# Side-chain replacements in a minibinder against a polymerase beta nucleotidyltransferase domain

The target is a polymerase beta nucleotidyltransferase domain-containing protein from Gammaproteobacteria.

Target sequence: MRVSGKNTPADARLKRACQLAQADEGIAILWLYGSRARGDARPDSDYDFAVAFNDFLTSDPLEARLRPELLALEWQNALALPEGALSVIDINRVPIPLAWNVIQEGSLLFCRDERRLIQEEQRIWSRMELDILPALRQRAGGRRS

Starting binder: NEEDEEYRDEGGSAIRLIIRFLLKNGALDAEDIIDRLERRVDSEDDFEDEEEKEMLKEVFKRVRKLLKELKRR

Predicted complex (target, then binder):
């Protein structure tokens, strides 16, 4: 849970995003990532959200691809943001390095399903440790930790 | 519904999703919404699947055709 003691327009929009996620039964988890989660955002910085959806839509890949984009359009309007100022990614459809950045640098804004949260974190860490980090260490030539 | 699952092609569920979205959001400017959605999908990223992009272009074309037919006549 992010601490929201300050009464800024950005804090109000993040509170509304949490409310939108709570109202959408298809959303299990909502994260904020990017510059606003890192703490280096400007007032006009984008809002970058990541979502874990309840339904993976494994048999409906076009629908799965459209779903985060449709959510971004809906939330952009609800939060009174200009075109391009809000993005949504599906945590299960992005490259592992991006998903890893979300859970490492991001802020957990809303979670309906704690079991799913643990599963996603375990998946992302495992894939990062087994598939990505060894390749990166090999390329850097670093045999010494 | 199994009949929906038998629907001809991969685009059918995507079309229904877009139509439901337009209805839910009061479709005052459905063409603008489709244009904005297409721009969001078309923006290039390292993880984008080119084949999916082409299939989505066909989905958008079919949705626009449906909207024109519903508006005219």
């Amino acid at each position: 849970m992010r601490v929201s003691g300050k009464n800024t327009p950005a804090d109000a929009r993040l509170k509304r995003a949490c409310q939108l996620a709570q109202a959408d039964e298809g959303i299990a988890i909502l994260w904020l990532y990017g510059s606003r989660a890192r703490g280096d955002a400007r007032p006009d910085s984008d809002y970058d959200f990541a979502v874990a959806f309840n339904d993976f839509l494994t048999s409906d890949p076009l629908e799965a691809r459209l779903r985060p984009e449709l959510l971004a359009l809906e939330w952009q309007n609800a939060l009174a943001l200009p075109e391009g100022a809000l993005s949504v990614i599906d945590i299960n459809r992005v490259p592992i390095p991006l998903a890893w950045n979300v859970i490492q640098e991001g802020s957990l804004l809303f979670c309906r399903d704690e079991r799913r949260l643990i599963q996603e974190e375990q998946r992302i860490w495992s894939r990062m440790e087994l598939d990505i980090l060894p390749a990166l260490r090999q390329r850097a030539g670093g045999r010494r930790s | 519904n199994e009949e929906d699952e038998e629907y001809r092609d991969e685009g059918g569920s995507a079309i229904r999703l877009i139509i439901r979205f337009l209805l839910k959001n009061g479709a005052l400017d459905a063409e603008d919404i489709i244009d904005r959605l297409e721009r969001r999908v078309d923006s290039e990223d390292d993880f984008e699947d080119e084949e999916e992009k082409e299939m989505l272009k066909e989905v958008f074309k079919r949705v626009r055709k449906l909207l024109k037919e519903l508006k005219r006549r």

All structures and binding outcomes here are computed predictions, and none has been measured.

## Isoleucine 18 to leucine, methionine 55 to arginine

Our model suggests that replacing isoleucine 18 with leucine and methionine 55 with arginine does not appreciably affect recognition of the target. In the binder's first helix, Ile18 rests against target Leu66, whereas leucine only grazes Leu66 and Leu70. In the third helix, Arg55 lies against target Leu62 as methionine does, presumably using its aliphatic stem. The starting design remains the reference.

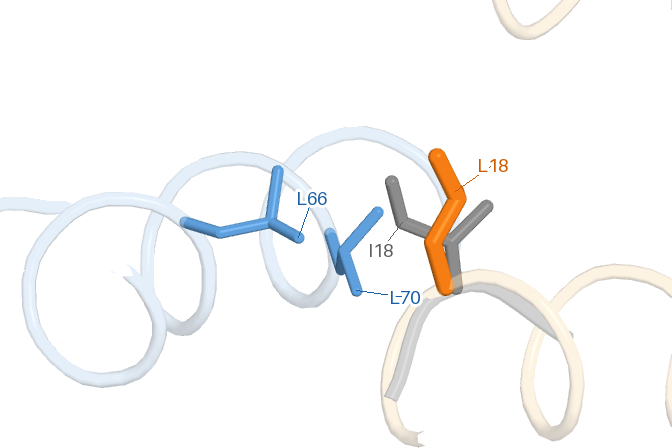
Isoleucine 18 to leucine beside target Leu66 and Leu70, with the old side chain gray, the new one orange and target residues blue. These views use one predicted model apiece and draw its polar contacts as dashes; only those that persist from model to model count as bonds in the text.

## Glutamate 10 to leucine, glutamate 48 to alanine

Introduced together, glutamate 10 to leucine and glutamate 48 to alanine are a predicted improvement for binding. Glu10, in the first helix, merely brushes target Leu62, while leucine settles against target Pro61. In the binder's loop, Ala48 gives up a salt bridge to target Arg65. The new nonpolar contact may outweigh that loss, though the replacements are not tested separately. This mutant becomes the reference.

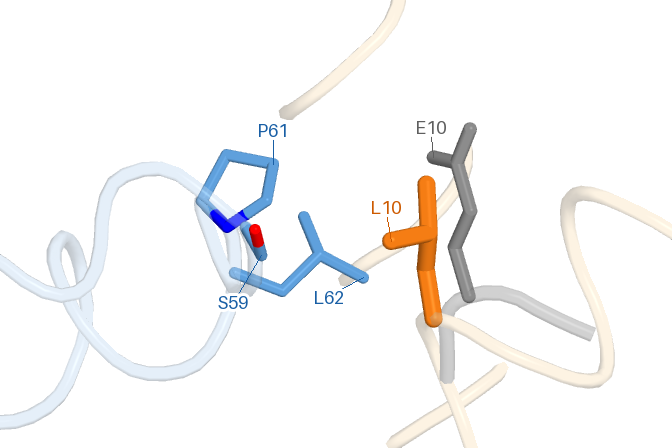
Glutamate 10 to leucine, with target Ser59, Pro61 and Leu62.

## Phenylalanine 21 to alanine, glutamate 44 to lysine

Our model estimates that phenylalanine 21 to alanine, with glutamate 44 to lysine, diminishes binding. The Phe21 ring, on the first helix, covers target Leu70 and Glu74; alanine reaches only Leu70. In the loop, lysine removes a like-charge approach to target Glu69 but finds no stable partner. The lost ring is the likelier cause, and the reference stands.

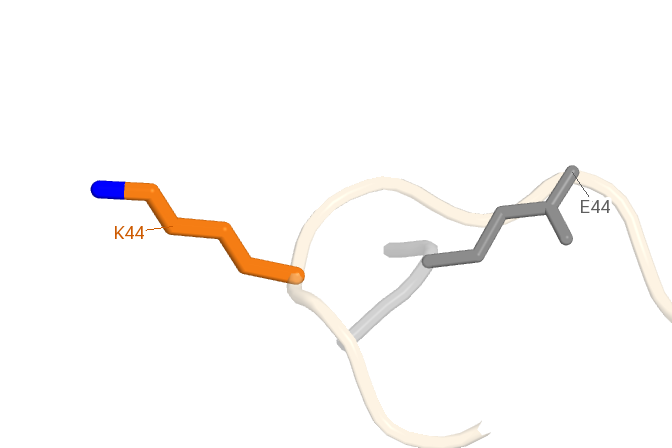
Glutamate 44 to lysine, with the old binder laid onto the new pose and no target residue near enough to draw.

## Leucine 10 to tyrosine, glutamate 44 to glutamine

The model suggests that leucine 10 to tyrosine, with glutamate 44 to glutamine, leaves recognition about the same. Tyrosine keeps the contact with target Pro61 and extends to Leu62. Gln44 no longer sets a negative charge near target Glu69, but only skims it and Arg65. Neither the broader contact nor the removed charge yields an evident gain, so neither replacement is kept.

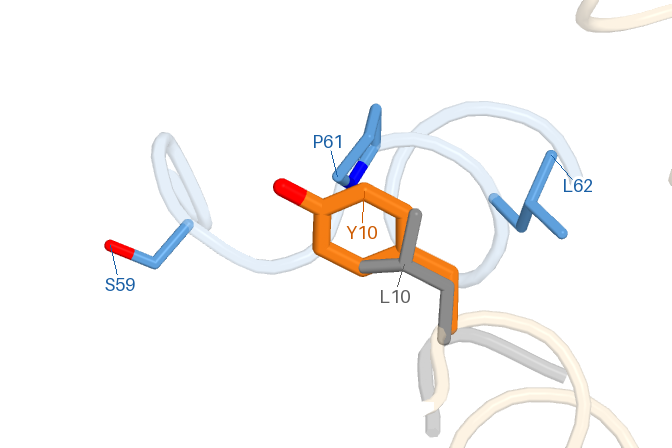
Leucine 10 to tyrosine, with target Ser59, Pro61 and Leu62.

## Glycine 11 to isoleucine

In this binder, glycine 11 to isoleucine is predicted to be an improvement for binding. Both residues make only glancing contact with target Leu62, so direct packing does not explain it. Farther along the first helix, however, binder Leu17 gains a contact with target Leu66. Glycine is a poor helix former, and replacing it may steady this segment. The mutant is the new reference.

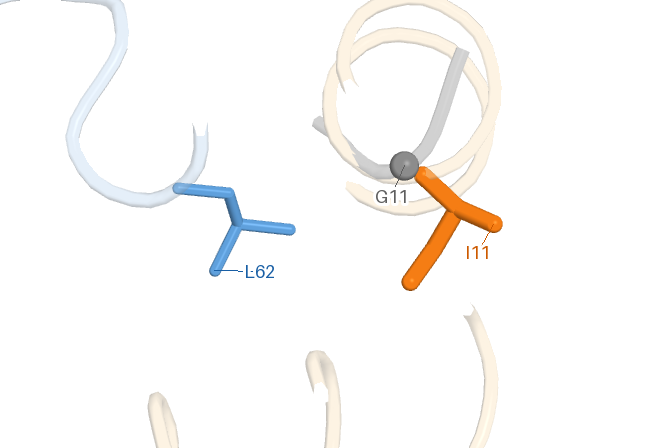
Glycine 11 to isoleucine, beside target Leu62.

## Phenylalanine 21 to isoleucine

By the model's estimate, phenylalanine 21 to isoleucine diminishes binding. In the current reference the ring spans target Leu70, Leu73 and Glu74, and isoleucine fails to reach Leu73. Binder Leu17 and Leu37 also lose target Leu66, and binder Arg40 loses Leu73, despite a new hydrogen bond from binder Asn25 to Glu74. Hydrophobicity alone seems insufficient here without the breadth of a ring. Phe21 stays.

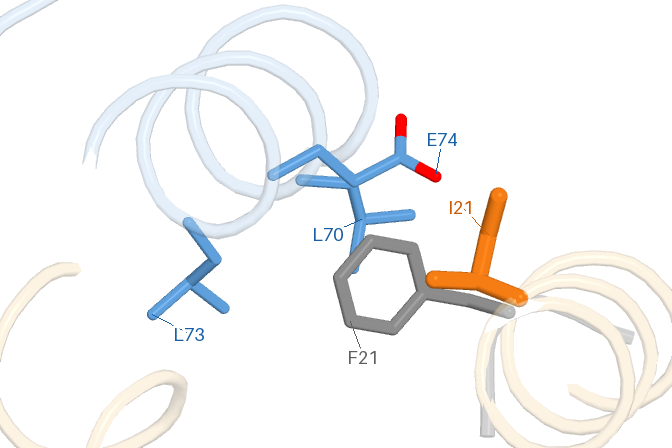
Phenylalanine 21 to isoleucine, with target Leu70, Leu73 and Glu74.

## Glutamate 52 to aspartate, phenylalanine 60 to leucine

Our model suggests that glutamate 52 to aspartate, with phenylalanine 60 to leucine, severely hinders recognition. Both replacements shorten side chains on the third helix. Asp52 still meets target Leu62 but loses the salt bridge to target Arg93, and Leu60 loses the ring's contact with target Leu66. Binder Leu37 also comes away from Leu66 and Glu69. Reach probably matters at one or both positions, and the reference is unchanged.

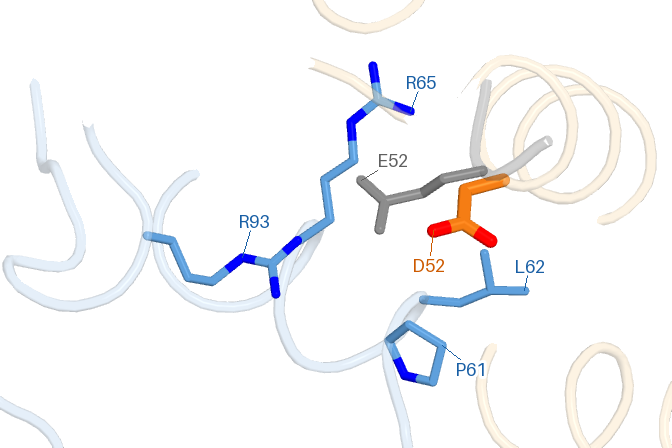
Glutamate 52 to aspartate, with target Pro61, Leu62, Arg65 and Arg93.

## Leucine 56 to serine

Introduced alone, leucine 56 to serine is a predicted setback for binding. From the third helix, Leu56 fits against target Leu62, Arg65 and Leu66, which serine can only graze. Binder Leu10 loses its contact with Leu62 as well. A small polar side chain probably leaves this largely nonpolar patch underfilled, so the reference keeps leucine.

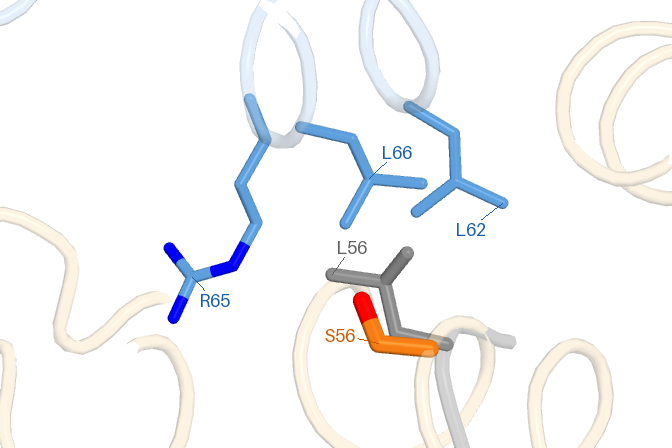
Leucine 56 to serine, with target Leu62, Arg65 and Leu66.

## Leucine 37 to proline

Our model estimates that leucine 37 to proline sharply diminishes binding. Leu37 projects from the second helix onto target Leu66, Glu69, Leu70 and Leu73. The mutant cannot be placed reliably on the target, so its contacts are unknown. Proline lacks both leucine's reach and the amide hydrogen needed within a helix, and may spoil packing and backbone together. It is not carried forward.

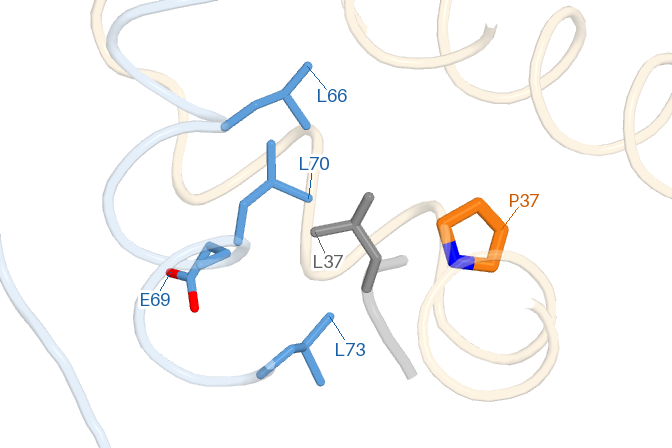
Leucine 37 to proline, laid onto the earlier design's pose, with target Leu66, Glu69, Leu70 and Leu73.

## Alanine 14 to leucine, phenylalanine 21 to asparagine

The model suggests that alanine 14 to leucine, with phenylalanine 21 to asparagine, strongly hinders recognition. Ala14 sits snugly against target Leu62, yet the larger leucine only brushes Leu62 and Leu66. Asn21 retains target Leu70 but loses Leu73 and Glu74. Binder Leu10 and Ile18 also lose contacts, hinting that the first helix seats less well. Either replacement could contribute, and both are dropped.

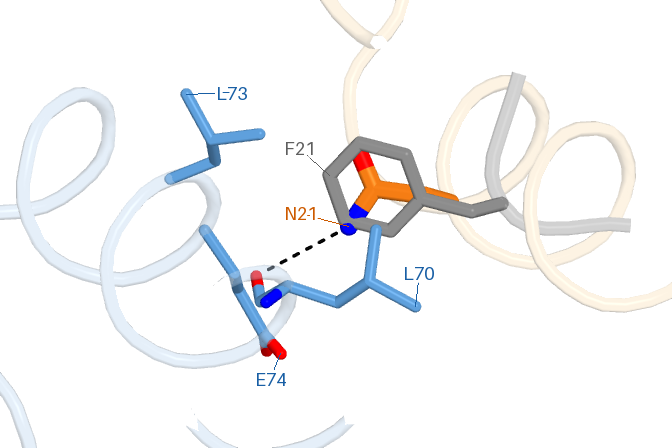
Phenylalanine 21 to asparagine, with target Leu70, Leu73 and Glu74.

## Arginine 36 to tyrosine, arginine 40 to methionine

Together, arginine 36 to tyrosine and arginine 40 to methionine are a major setback for predicted binding. Both lie on the second helix, where Tyr36 preserves the packing against target Leu73 and Glu83. Arg40 lies across target Glu69 and Leu73 and hydrogen-bonds to Gln76 and the Leu86 backbone; methionine keeps only the Glu69 contact. Losing those bonds is a plausible cause, although the pair also strips positive charge from beside an acidic surface. Both arginines stay.

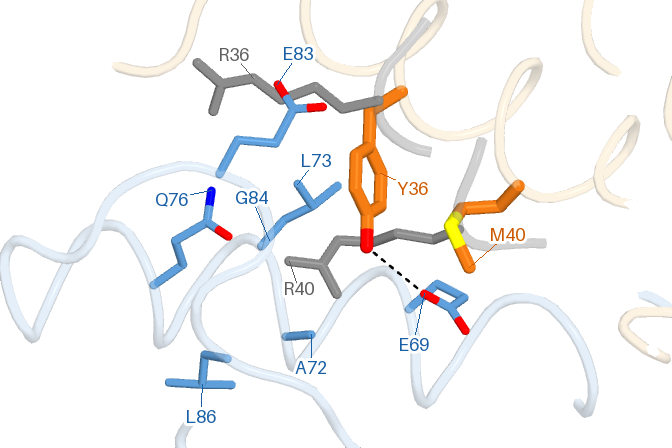
Arginine 40 to methionine and arginine 36 to tyrosine, with target Glu69, Ala72, Leu73, Gln76, Glu83, Gly84 and Leu86.

## Leucine 10 to aspartate, leucine 37 to phenylalanine

Our model estimates that leucine 10 to aspartate, with leucine 37 to phenylalanine, greatly diminishes binding. Asp10 still touches target Pro61 and Leu62 but brings a negative charge near target Asp60. Phe37 keeps target Glu69 and Leu73 while losing Leu66 and Leu70, and binder Arg40 loses its hydrogen bonds to Gln76 and Leu86. Repulsion and an ill-fitting ring may both contribute. The reference stands.

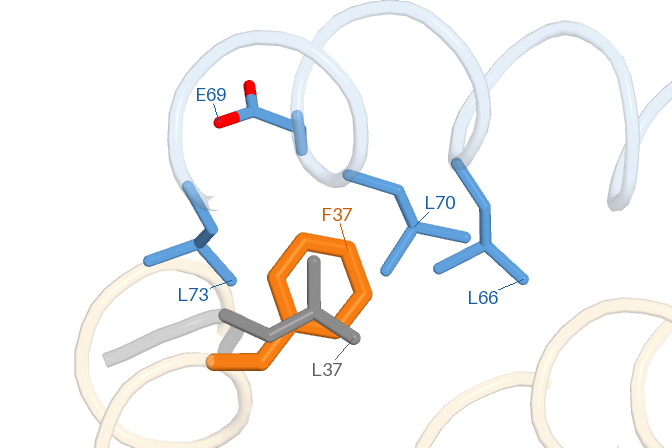
Leucine 37 to phenylalanine, with target Leu66, Glu69, Leu70 and Leu73.

## Isoleucine 11 to leucine, leucine 56 to glutamate

The model suggests that isoleucine 11 to leucine, with leucine 56 to glutamate, badly hinders recognition. Position 11 remains at the fringe of target Leu62. Glu56 forms a salt bridge with target Arg65 but surrenders the packing on Leu62, Arg65 and Leu66, and binder Glu52 loses its bridge to Arg93. An ion pair seems a poor exchange for nonpolar coverage here, consistent with the serine mutant. Neither replacement is kept.

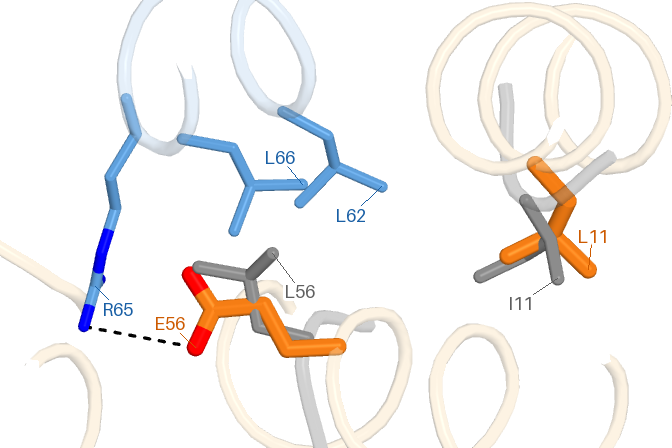
Leucine 56 to glutamate and isoleucine 11 to leucine, with target Leu62, Arg65 and Leu66.

## Isoleucine 33 to phenylalanine, phenylalanine 47 to tyrosine

Introduced into this binder, isoleucine 33 to phenylalanine and phenylalanine 47 to tyrosine are predicted to be roughly neutral for binding. On the second helix, Ile33 hardly reaches target Leu73, whereas phenylalanine contacts both Leu70 and Leu73. In the loop, Tyr47 rests on target Pro95 just as phenylalanine does. Binder Leu17 loses target Leu66, which may offset the added packing. The reference is retained.

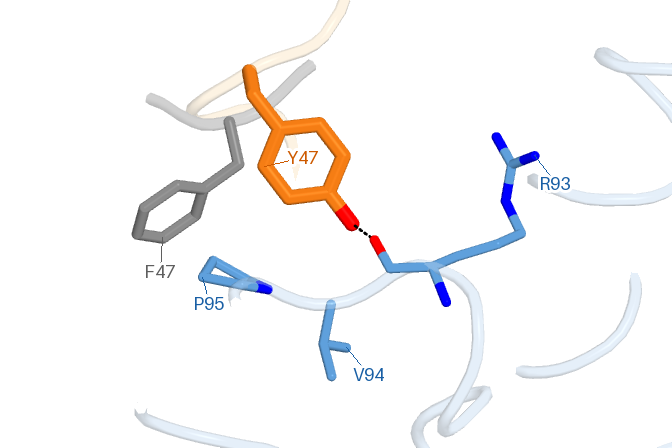
Phenylalanine 47 to tyrosine, with target Arg93, Val94 and Pro95.

## Lysine 24 to arginine, methionine 55 to glutamine

By the model's estimate, lysine 24 to arginine, with methionine 55 to glutamine, diminishes binding. Lys24, on the first helix, pairs with target Glu74, while arginine holds no lasting contact despite its equal charge. Gln55 still meets target Leu62, but with a more polar side chain. The contacts do not settle which change matters more, and neither is adopted.

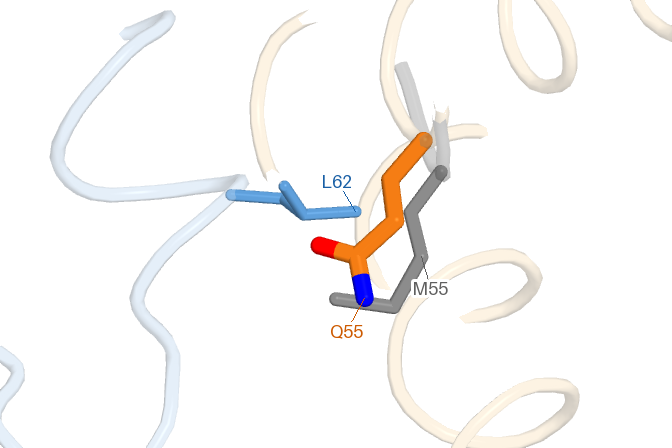
Methionine 55 to glutamine, beside target Leu62.

## Phenylalanine 21 to tryptophan

Our model suggests that phenylalanine 21 to tryptophan has little effect on recognition. The indole covers target Leu70, Leu73 and Glu74 like the phenyl ring, supporting the idea that this site prefers a broad aromatic face. Binder Lys24 loses its salt bridge to Glu74 without a net penalty, so that bridge may not be essential. The reference keeps Phe21.

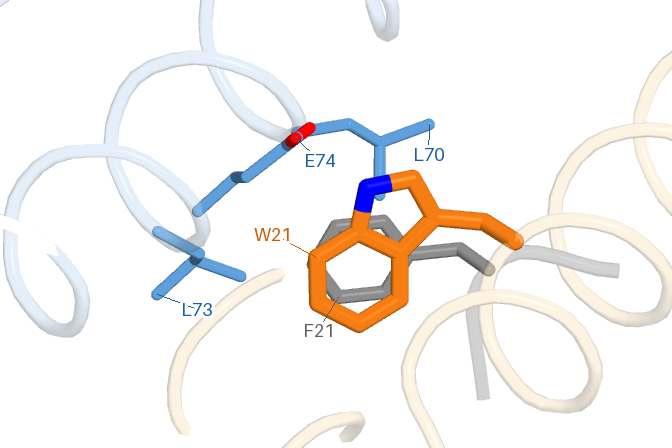
Phenylalanine 21 to tryptophan, with target Leu70, Leu73 and Glu74.

## Leucine 17 to isoleucine, isoleucine 33 to methionine

As a pair, leucine 17 to isoleucine and isoleucine 33 to methionine are a near-neutral change for predicted binding. Ile17 keeps target Glu63 but loses Leu66 and Leu70, and binder Phe60 also leaves Leu66. Met33 turns a marginal contact with target Leu73 into firm packing. That gain may compensate, though the contacts do not fully explain the tolerance. The reference is unchanged.

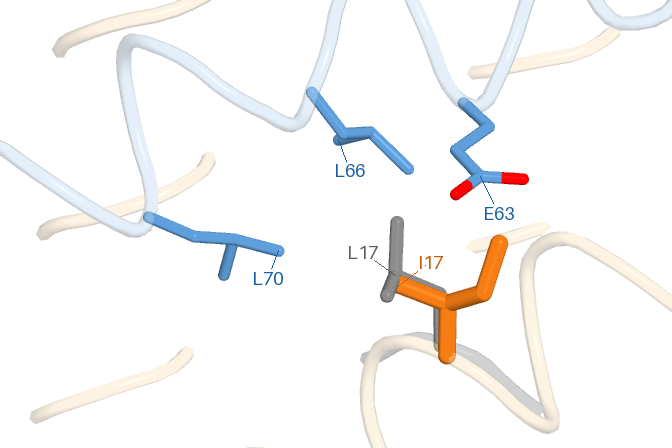
Leucine 17 to isoleucine, with target Glu63, Leu66 and Leu70.

## Glutamate 44 to arginine, leucine 56 to methionine

Our model estimates that glutamate 44 to arginine, with leucine 56 to methionine, boosts binding. Glu44 only skims target Arg65 and Ile89, whereas Arg44 lies against Ile89 and makes a backbone hydrogen bond with Arg65. Met56 preserves the packing on target Leu62, Arg65 and Leu66.

Nearby, binder Val41 gains packing on Arg65 and Glu69, and binder Arg40 takes over from Arg39 in pairing with target Glu83, while binder Leu10 leaves Pro61 and Leu62. Closer seating of the second helix and loop may explain the gain, but neither replacement can be credited alone. This mutant becomes the reference.

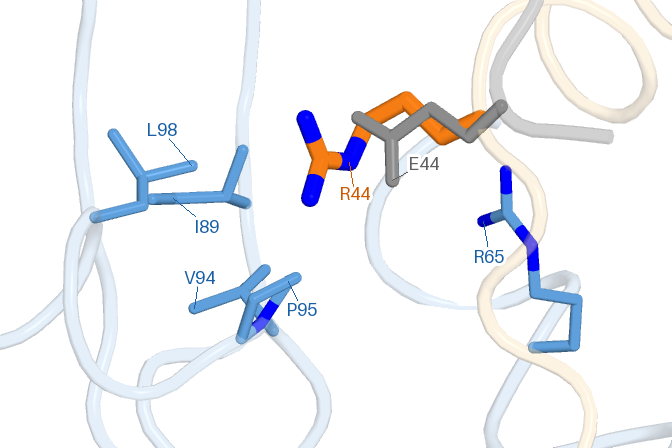
Glutamate 44 to arginine, with target Arg65, Ile89, Val94, Pro95 and Leu98.

## The resulting design

This last reference is the best design overall, with a confidently modelled interface and predicted binding far better than the starting binder's. It carries Leu10, Ile11, Arg44, Ala48 and Met56.

Its sequence: NEEDEEYRDLIGSAIRLIIRFLLKNGALDAEDIIDRLERRVDSRDDFADEEEKEMMKEVFKRVRKLLKELKRR

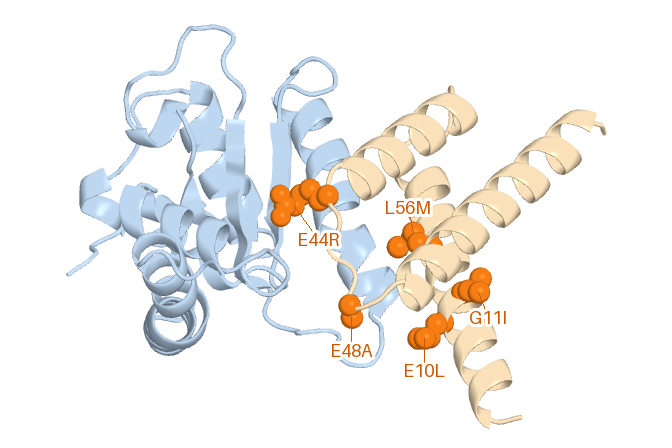
The whole complex, with the target pale blue, the binder pale orange and side chains that differ from the start as orange spheres.

## What this target wants from a binder

The predictions favor nonpolar coverage of the helical strip formed by target Leu62, Leu66, Leu70 and Leu73. Binder Leu37, an aromatic ring at 21 and leucine or methionine at 56 appear central, supported by Ala14, Leu17, Ile18, Met55 and Phe60.

Beside that strip, they favor long, basic side chains: binder Arg36 and Arg40 toward target Glu83, with Arg40 also bonding to Gln76 and the Leu86 backbone. Arginine at 44, against target Ile89, belongs to a favorable pair, as do Leu10 and Ala48. Isoleucine is preferred over glycine at 11, perhaps for helix stability.

The predictions argue against smaller, nonaromatic residues at 21, serine at 56 and proline at 37. Paired mutants also counsel caution with a carboxylate at 10 or 56, a ring at 37, extra bulk at 14, removing the arginines at 36 and 40, and shortening Glu52 and Phe60. Added contacts alone do not ensure better predicted binding; they seem most useful when the central packing is preserved.